# A nanobody against a bacterial CENP-V/GFA domain protein

The target was a bacterial CENP-V/GFA domain-containing protein. Its modelled binding site combined a patch of nonpolar strand residues with neighbouring loops.

Target sequence: MTAIEISCLCGAVKVRINGEPLVQFYCHCDDCQAVHGGAYIGVAIYPSQAVAVTQGELVSWTLKSLPRQRCAICGTPMIARVLGLGGCGVLAHRLPKGMFKPEFHIQCQHALLPIKDDLPHFAAFPARFGGVDDTVEW

Starting nanobody (VHH): EVQLVESGGGLVQPGGSLTLSCAASGFTIDDYHMAWYRQAPGKKRELVAGVDSLGETGYMDSVKGRFTISRDNAKNSVYLQMNSLRAEDTAVYYCAAASVRTFRFDYWGQGTLVTVSS

Folding the sequences together gives this model.
């Protein structure tokens, strides 16, 4: 059992992650594109109890249904809380290199560019997230 | 037999209030993230509010300040207090349980209809 520690860019916030992710994916939704200024973002979902802020302060801002937490000092996005399914989303850009193992893409109907890899490309959501497993053709 | 059973729906005038209840049987909600979804005619099902296993709540912007979700693990139940109801709140409301261990919806209720009309 190996816990890891991640930090914001400035180092003021430390987050301890104890355990394995429940699911990992890329999200292409318009909200993620807008909030992060990128084409899509990687998310690793952990049980909420597995993720603890051990140093520093996060500020929380909710866009629609997804509270997003970032460092109070440097603004590095760290955590996104998933209101519909629960769990704690850790943003892949803060995970140690090589640790993020995405399983699929969601919200591909909003994608800026097709990503031609071997992963499933769900138009909205897989059935496990309450969707219908429709995919896009890329 | 595992069930989520919603109740408390009905016809209400704009500005009115309703309390929806969701009773779980065949499992305990303690280790579940509980959520309310709604589906209006001709529209996709949408999240309304959620409450995690630690009691932390969240709401869609369209209902924030008007709706309150709560859970009572001792009664194995989840509630949605809906105030200041509007015509656009008309929908079938569904209770859902998502396992904190597998990050998937395990159970859905059959729904209860809320109609907001004069």
């Amino acid at each position: 059992m190996t816990a890891i520690e991640i930090s914001c860019l400035c180092g003021a916030v430390k987050v301890r992650i104890n355990g394995e992710p429940l699911v990992q994916f890329y999200c292409h939704c318009d909200d993620c594109q807008a909030v992060h200024g990128g084409a899509y973002i990687g998310v690793a979902i952990y049980p909420s109890q597995a993720v603890a802020v051990t140093q520093g302060e996060l500020v929380s801002w909710t866009l629609k249904s997804l509270p997003r937490q970032r460092c109070a000092i440097c603004g590095t996005p760290m955590i996104a809380r998933v209101l519909g399914l629960g769990g704690c989303g850790v943003l892949a850009h803060r995970l140690p290199k090589g640790m993020f193992k995405p399983e699929f893409h969601i919200q591909c109907q909003h994608a800026l560019l097709p990503i031609k890899d071997d992963l499933p490309h769900f138009a909205a959501f897989p059935a496990r997230f309450g969707g219908v497993d429709d995919t896009v053709e890329w | 037999e595992v069930q989520l059973v919603e109740s408390g729906g009905g016809l209400v005038q704009p500005g009115g209030s309703l309390t929806l209840s969701c009773a779980a049987s065949g499992f305990t909600i303690d280790d579940y993230h509980m959520a309310w979804y709604r589906q209006a005619p001709g529209k996709k099902r949408e999240l309304v509010a959620g409450v995690d296993s630690l009691g932390e709540t969240g709401y869609m912007d369209s209902v924030k300040g008007r709706f309150t979700i709560s859970r009572d693990n001792a009664k194995n139940s989840v509630y949605l207090q809906m105030n200041s109801l509007r015509a656009e709140d008309t929908a079938v409301y569904y209770c859902a349980a998502a396992s904190v261990r597998t990050f998937r919806f395990d159970y859905w209720g059959q729904g209860t209809l809320v109609t907001v009309s004069s």

Every structure and outcome described here was computed, and none was tested experimentally. Residues are numbered sequentially along each chain, without an antibody scheme.

In the starting complex, the binder's CDR3 placed Phe103 against target strand residues including Leu22, Val23 and Ile45, while its Phe105 bridged the target's Leu83–Gly86 and Arg128–Gly131 loops. Binder His33, in CDR1, also met the first of these loops, and framework Met60 lay against target Lys64 and Ser65. Each trial mutated the parent sequence, meaning the best design up to that point, and was compared with it.

## CDR3 and the target loops

Carrying Phe105→Trp, the binder was predicted to bind far worse than the parent sequence. The phenylalanine had rested on target Gly84, Leu85 and Phe129, with a main-chain hydrogen bond to Arg128. The variant could not be placed reliably, perhaps because an indole was too large to fit between the loops while preserving that bond.

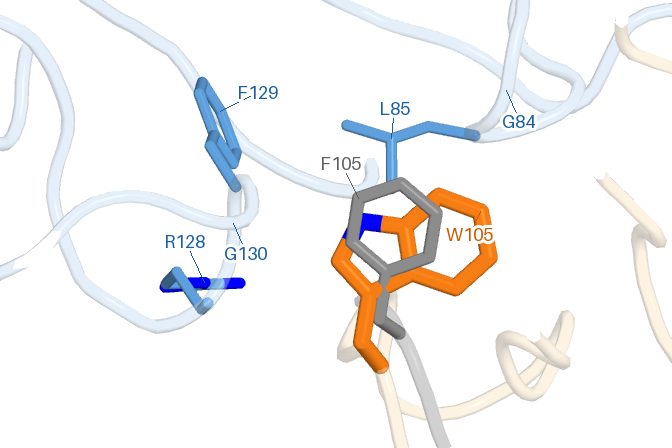
Phe105→Trp is shown with the old side chain in gray, the new one in orange, and target Gly84, Leu85, Arg128, Phe129 and Gly130 in blue. Here and below, any dashes link polar atoms that lie close in one sampled model; some don't hold up in repeat predictions, and the text doesn't count them.

For His33→Thr + Arg101→Ile, the model expected binding to fall. Binder His33 had hydrogen-bonded to the backbone of target Leu83 and packed against Leu83, Leu85 and Gly86, whereas threonine only grazed Gly86. In CDR3, Arg101 had scarcely reached target Leu22, but isoleucine met target Phe25, Phe104 and Phe129 in a different binding arrangement. Either the lost histidine contacts or the new nonpolar side chain could have moved the binder.

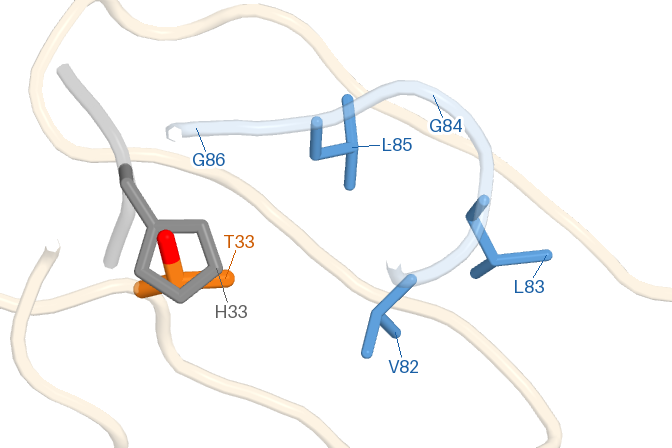
His33→Thr is shown beside the target segment from Val82 to Gly86.

With Ser53→Asn + Phe105→Trp, predicted binding went down sharply. Binder Ser53, in CDR2, had made no consistent contact, and the variant had no dependable placement. Since Trp105 alone had done similar damage, disturbed packing on target Leu85 and Phe129 seemed explanation enough.

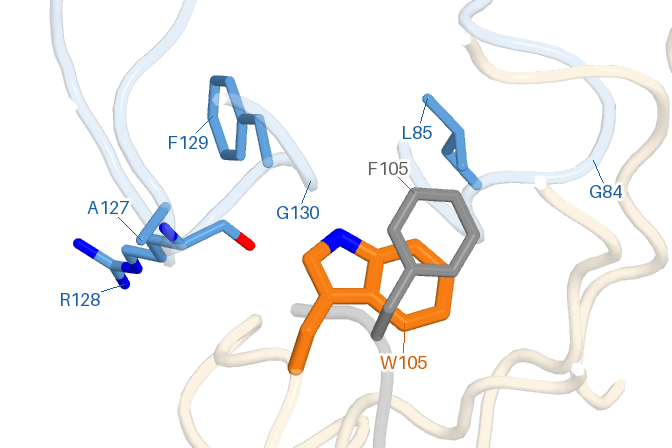
Phe105→Trp is shown with target Gly84, Leu85 and Ala127 through Gly130.

Carrying Ala98→Met, the binder was predicted to bind far better, and this variant became the parent sequence. Both side chains at this CDR3 position touched target Leu85, but the longer, flexible methionine plausibly covered it more fully. Elsewhere, binder Arg45 gained a hydrogen bond to the backbone of target Gly131, and binder Phe103 exchanged its contact with target Leu85 for one with Gly87.

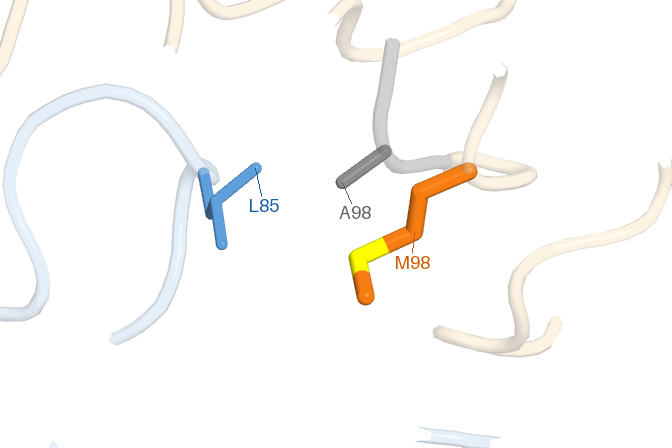
Ala98→Met is shown next to target Leu85.

## The strand patch and the CDR2 flank

For Phe103→Leu, the model expected binding to fall steeply. The binder's ring had spanned target Leu22, Val23, Ile45, Gly87 and Phe129, and no convincing complex emerged with leucine. Nonpolar character alone was apparently insufficient, suggesting that this patch needed a broad, flat side chain.

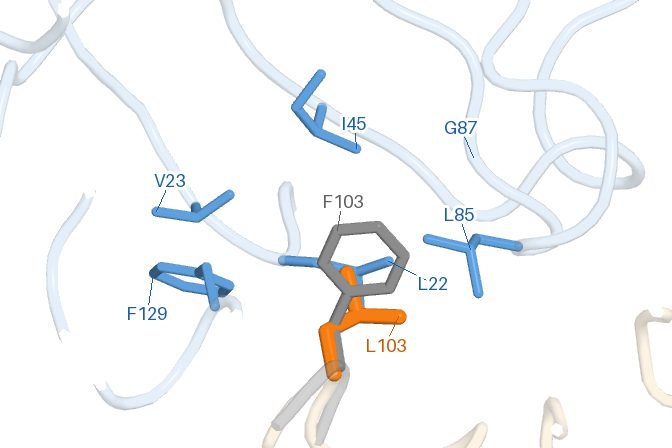
Phe103→Leu is overlaid on the earlier pose, among target Leu22, Val23, Ile45, Leu85, Gly87 and Phe129.

With Val51→Ser + Arg104→Asp, computed binding went far down. Val51 in CDR2 had shared a main-chain hydrogen bond with target Gly84, and Arg104 in CDR3 had lain against target Arg128. Aspartate might look the better partner for an arginine, yet the binder's position became uncertain. Losing the long side chain's packing, or unsettling CDR2 with serine, could each have been responsible.

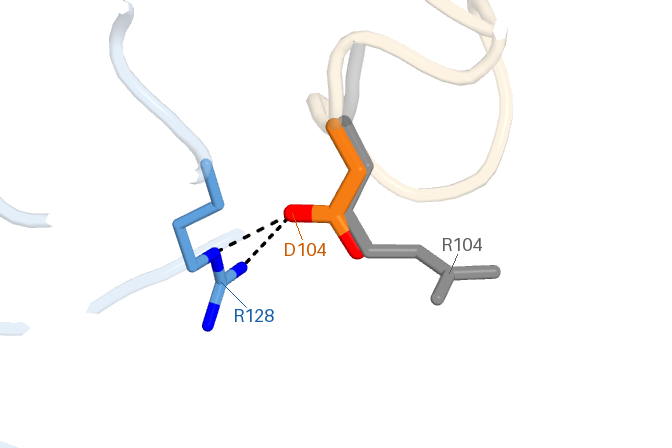
Arg104→Asp is shown beside target Arg128.

Carrying Thr57→Ser + Phe103→Val, the binder was expected to bind much worse than the parent sequence. Thr57 in CDR2 had only brushed target Leu83 and Gly84, whereas binder Phe103 had covered the strand patch. The variant had no trustworthy orientation. Removal of the ring was the likelier cause, although valine was not tested alone on this parent.

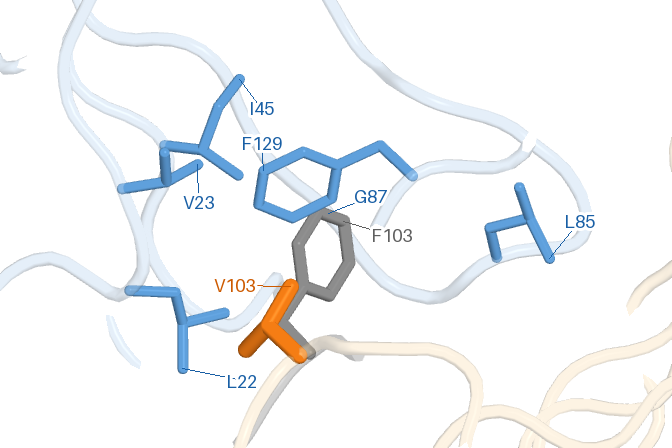
Phe103→Val is overlaid on the earlier pose, with target Leu22, Val23, Ile45, Leu85, Gly87 and Phe129.

For Thr57→Lys + Gly58→Tyr, the model expected a large fall in binding. Both CDR2 residues had been in glancing contact with target Leu83 and Gly84, and their replacements left the complex poorly defined. Tyrosine may have crowded that loop, or lysine may have been unwelcome near target Lys64.

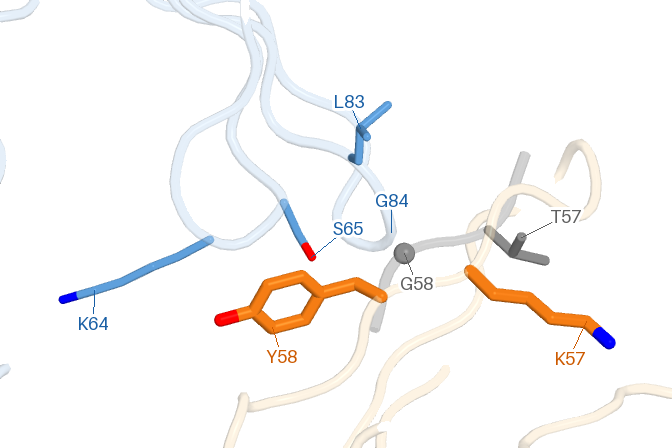
Thr57→Lys + Gly58→Tyr is shown with target Lys64, Ser65, Leu83 and Gly84.

With Gly58→Met alone, predicted binding went down. Methionine packed against target Leu83 and Gly84, which the binder's glycine had hardly reached, so the contacts did not explain the loss. Glycine may have allowed a backbone shape or close approach that a side chain hindered.

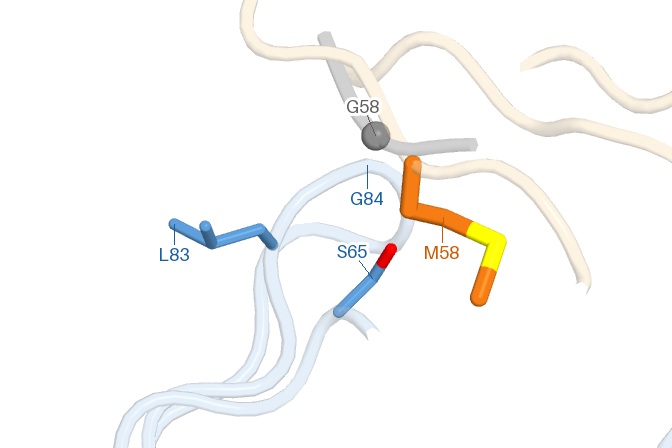
Gly58→Met is shown near target Ser65, Leu83 and Gly84.

Carrying Gly58→Leu + Thr102→Trp, the binder was predicted to bind far worse. Binder Gly58 had skimmed target Leu83 and Gly84, and Thr102 in CDR3 had just reached target Leu22. Enlarging both gave no reliable complex, which was consistent with a preference for glycine at 58, though the tryptophan could also have contributed.

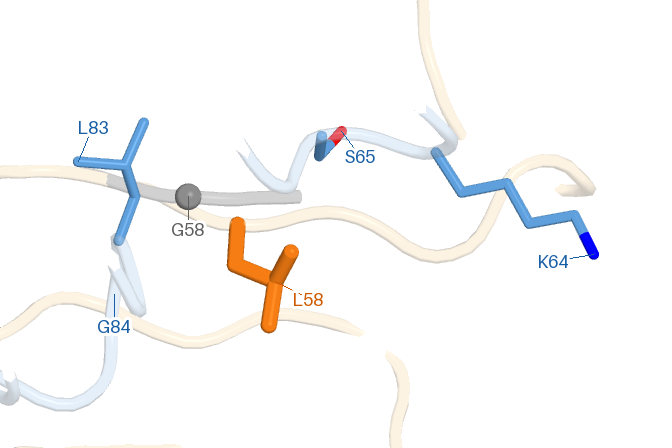
Gly58→Leu is shown with target Lys64, Ser65, Leu83 and Gly84.

## Around target Leu85 and the adjoining strands

For Met98→Tyr, the model expected binding to drop sharply. The binder's methionine had lain on target Leu85, and the tyrosine variant could not be positioned with confidence. Taken with the alanine result, this suggested a space that suited a pliable nonpolar chain better than a methyl group or a rigid, polar-tipped ring.

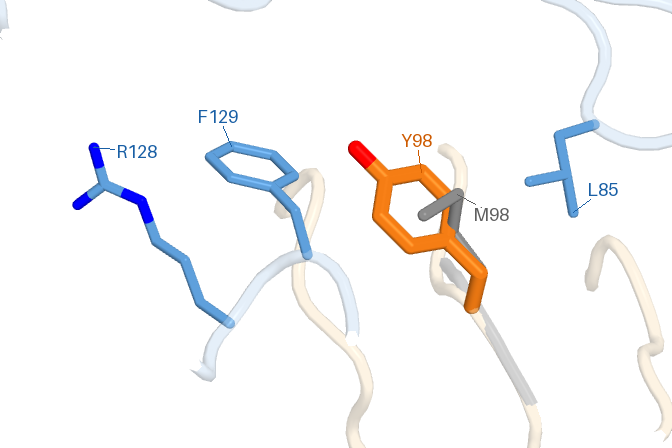
Met98→Tyr is overlaid on the earlier pose, beside target Leu85, Arg128 and Phe129.

With Thr57→Phe + Phe103→Val, modelled binding went down a long way. Binder Thr57 had been peripheral, while Phe103 had reached from target Leu22 and Ile45 to Phe129. Both variants containing Val103 lacked a settled placement despite very different residues at 57, pointing to the missing ring at 103 as the probable cause.

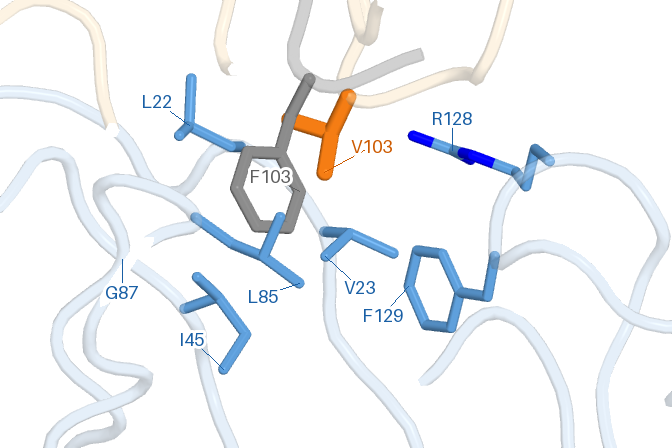
Phe103→Val is shown among target Leu22, Val23, Ile45, Leu85, Gly87, Arg128 and Phe129.

Carrying Thr57→Leu + Phe103→Trp, the binder was predicted to bind far better, and both mutations joined Met98 in the parent sequence. Tryptophan kept the phenylalanine's contacts, added target Val82 and hydrogen-bonded to the backbone of target Leu85. Binder Leu57 still only brushed target Leu83 and Gly84, and binder Arg45 lost its bond to target Gly131. An indole offers both a wider face and an NH donor, which could explain the gain, but neither mutation was made alone.

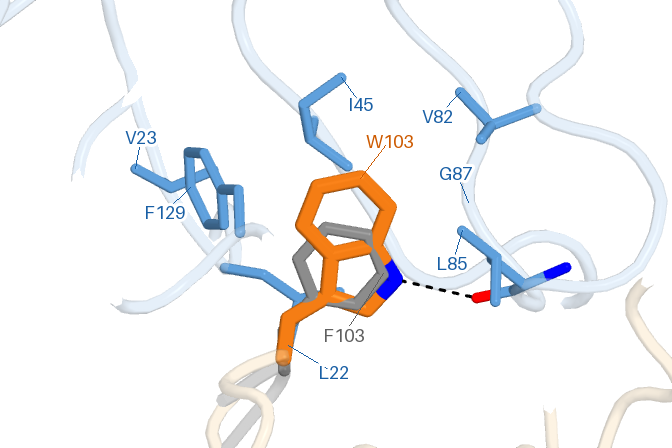
Phe103→Trp is shown with target Leu22, Val23, Ile45, Val82, Leu85, Gly87 and Phe129.

For Trp103→Gln, the model expected binding to fall far below that of the new parent. The binder adopted another orientation, in which glutamine hydrogen-bonded to target Arg81 and the backbones of Ser48, Val51 and Val53, and leaned on Ile79. Glutamine can also donate a hydrogen bond, but presumably could not replace the ring on the nonpolar patch.

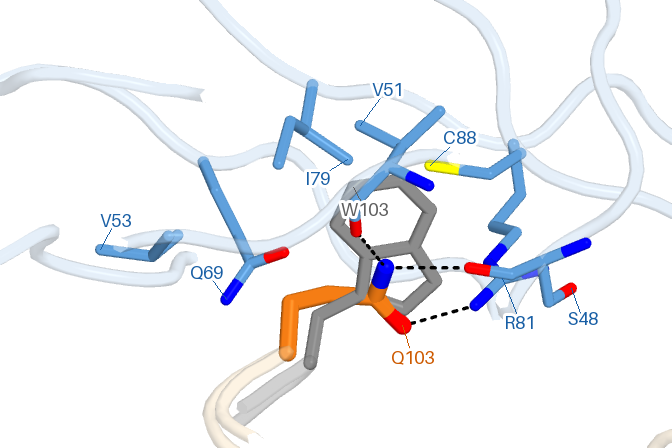
Trp103→Gln is shown with the old binder overlaid on the new pose, near target Ser48, Val51, Val53, Ile79 and Arg81.

With Trp103→Leu, predicted binding went down heavily. This residue also left the patch, touching target Ile79 and forming a main-chain hydrogen bond with target Val53. Leucine had now fallen short of both aromatic residues, probably because it covered too little of the original surface.

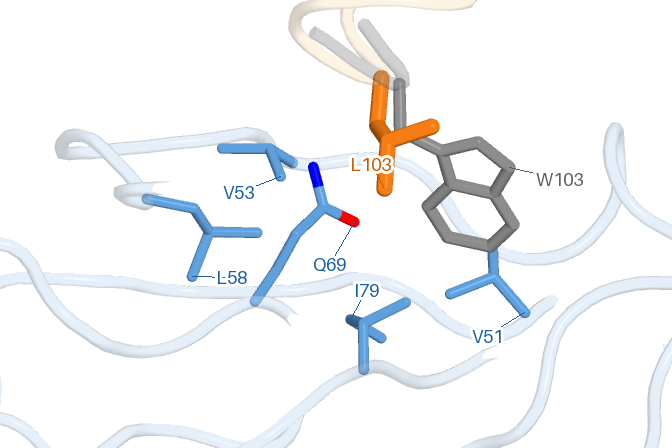
Trp103→Leu is shown with the old binder overlaid on the new pose, near target Val51, Val53, Leu58, Gln69 and Ile79.

Carrying Gly50→Val, the binder was expected to bind worse than the parent sequence. This CDR2 glycine had grazed target Gly84, whereas valine packed against Gly84 and Leu85. Binder Glu56 gained contact with target Leu83 and a hydrogen bond to the Gly84 backbone, and binder Asp61 bonded to target Ser65. However, binder Val51 lost its main-chain bond to target Gly84, and binder His33 and Asp52 came away from target Gly86. The added bulk seemed to shift the target loop into a less favorable seat.

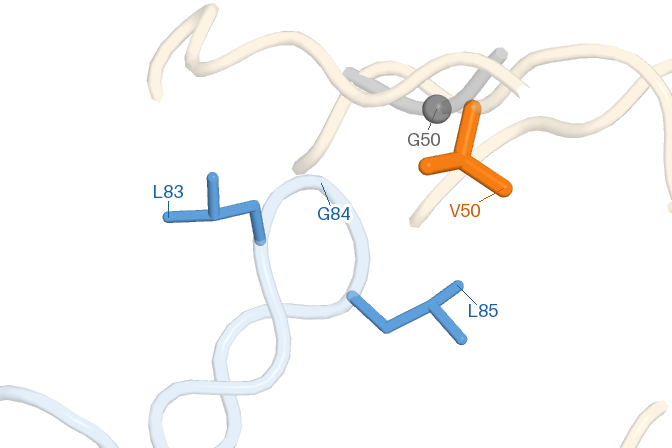
Gly50→Val is shown against target Leu83, Gly84 and Leu85.

For Trp103→Val, the model expected binding to fall greatly. The binder's tryptophan had supplied both broad packing across the strands and a hydrogen bond to target Leu85. A small, branched side chain was unlikely to provide either, and no credible complex resulted.

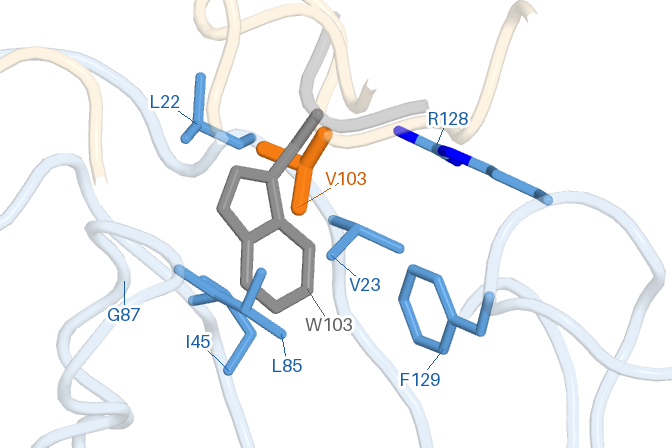
Trp103→Val is shown among target Leu22, Val23, Ile45, Leu85, Gly87, Arg128 and Phe129.

## The whole interface

The best design in the series carried Thr57→Leu + Ala98→Met + Phe103→Trp. It had a confidently modelled interface and was predicted to bind far better than the starting nanobody.

Final sequence: EVQLVESGGGLVQPGGSLTLSCAASGFTIDDYHMAWYRQAPGKKRELVAGVDSLGELGYMDSVKGRFTISRDNAKNSVYLQMNSLRAEDTAVYYCAAMSVRTWRFDYWGQGTLVTVSS

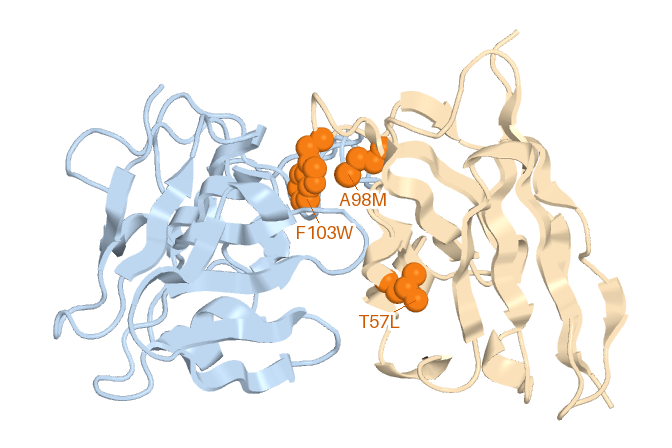
The whole final complex is shown with the target in pale blue, the binder in pale orange, and the side chains that differ from the start as orange spheres.

Against this target, the predictions favored a large aromatic at binder position 103, covering target Leu22, Val23, Ile45 and Phe129. The best design used tryptophan, which also bonded to the target's Leu85 backbone, together with Leu57, whose own contribution remained unknown. They also favored flexible, nonpolar methionine at binder position 98 against target Leu85, and phenylalanine over tryptophan at 105 against target Leu85 and Phe129.

Around that core, the favored design held the target loops through backbone hydrogen bonds: binder Val51 and Asp52 to target Gly84, binder His33 to target Leu85, and binder Thr102 and Phe105 to target Arg128. The predictions argued against aliphatic or polar replacements at binder position 103, tyrosine at 98, and added bulk at Gly50 or Gly58, where extra contacts came with weaker modelled binding.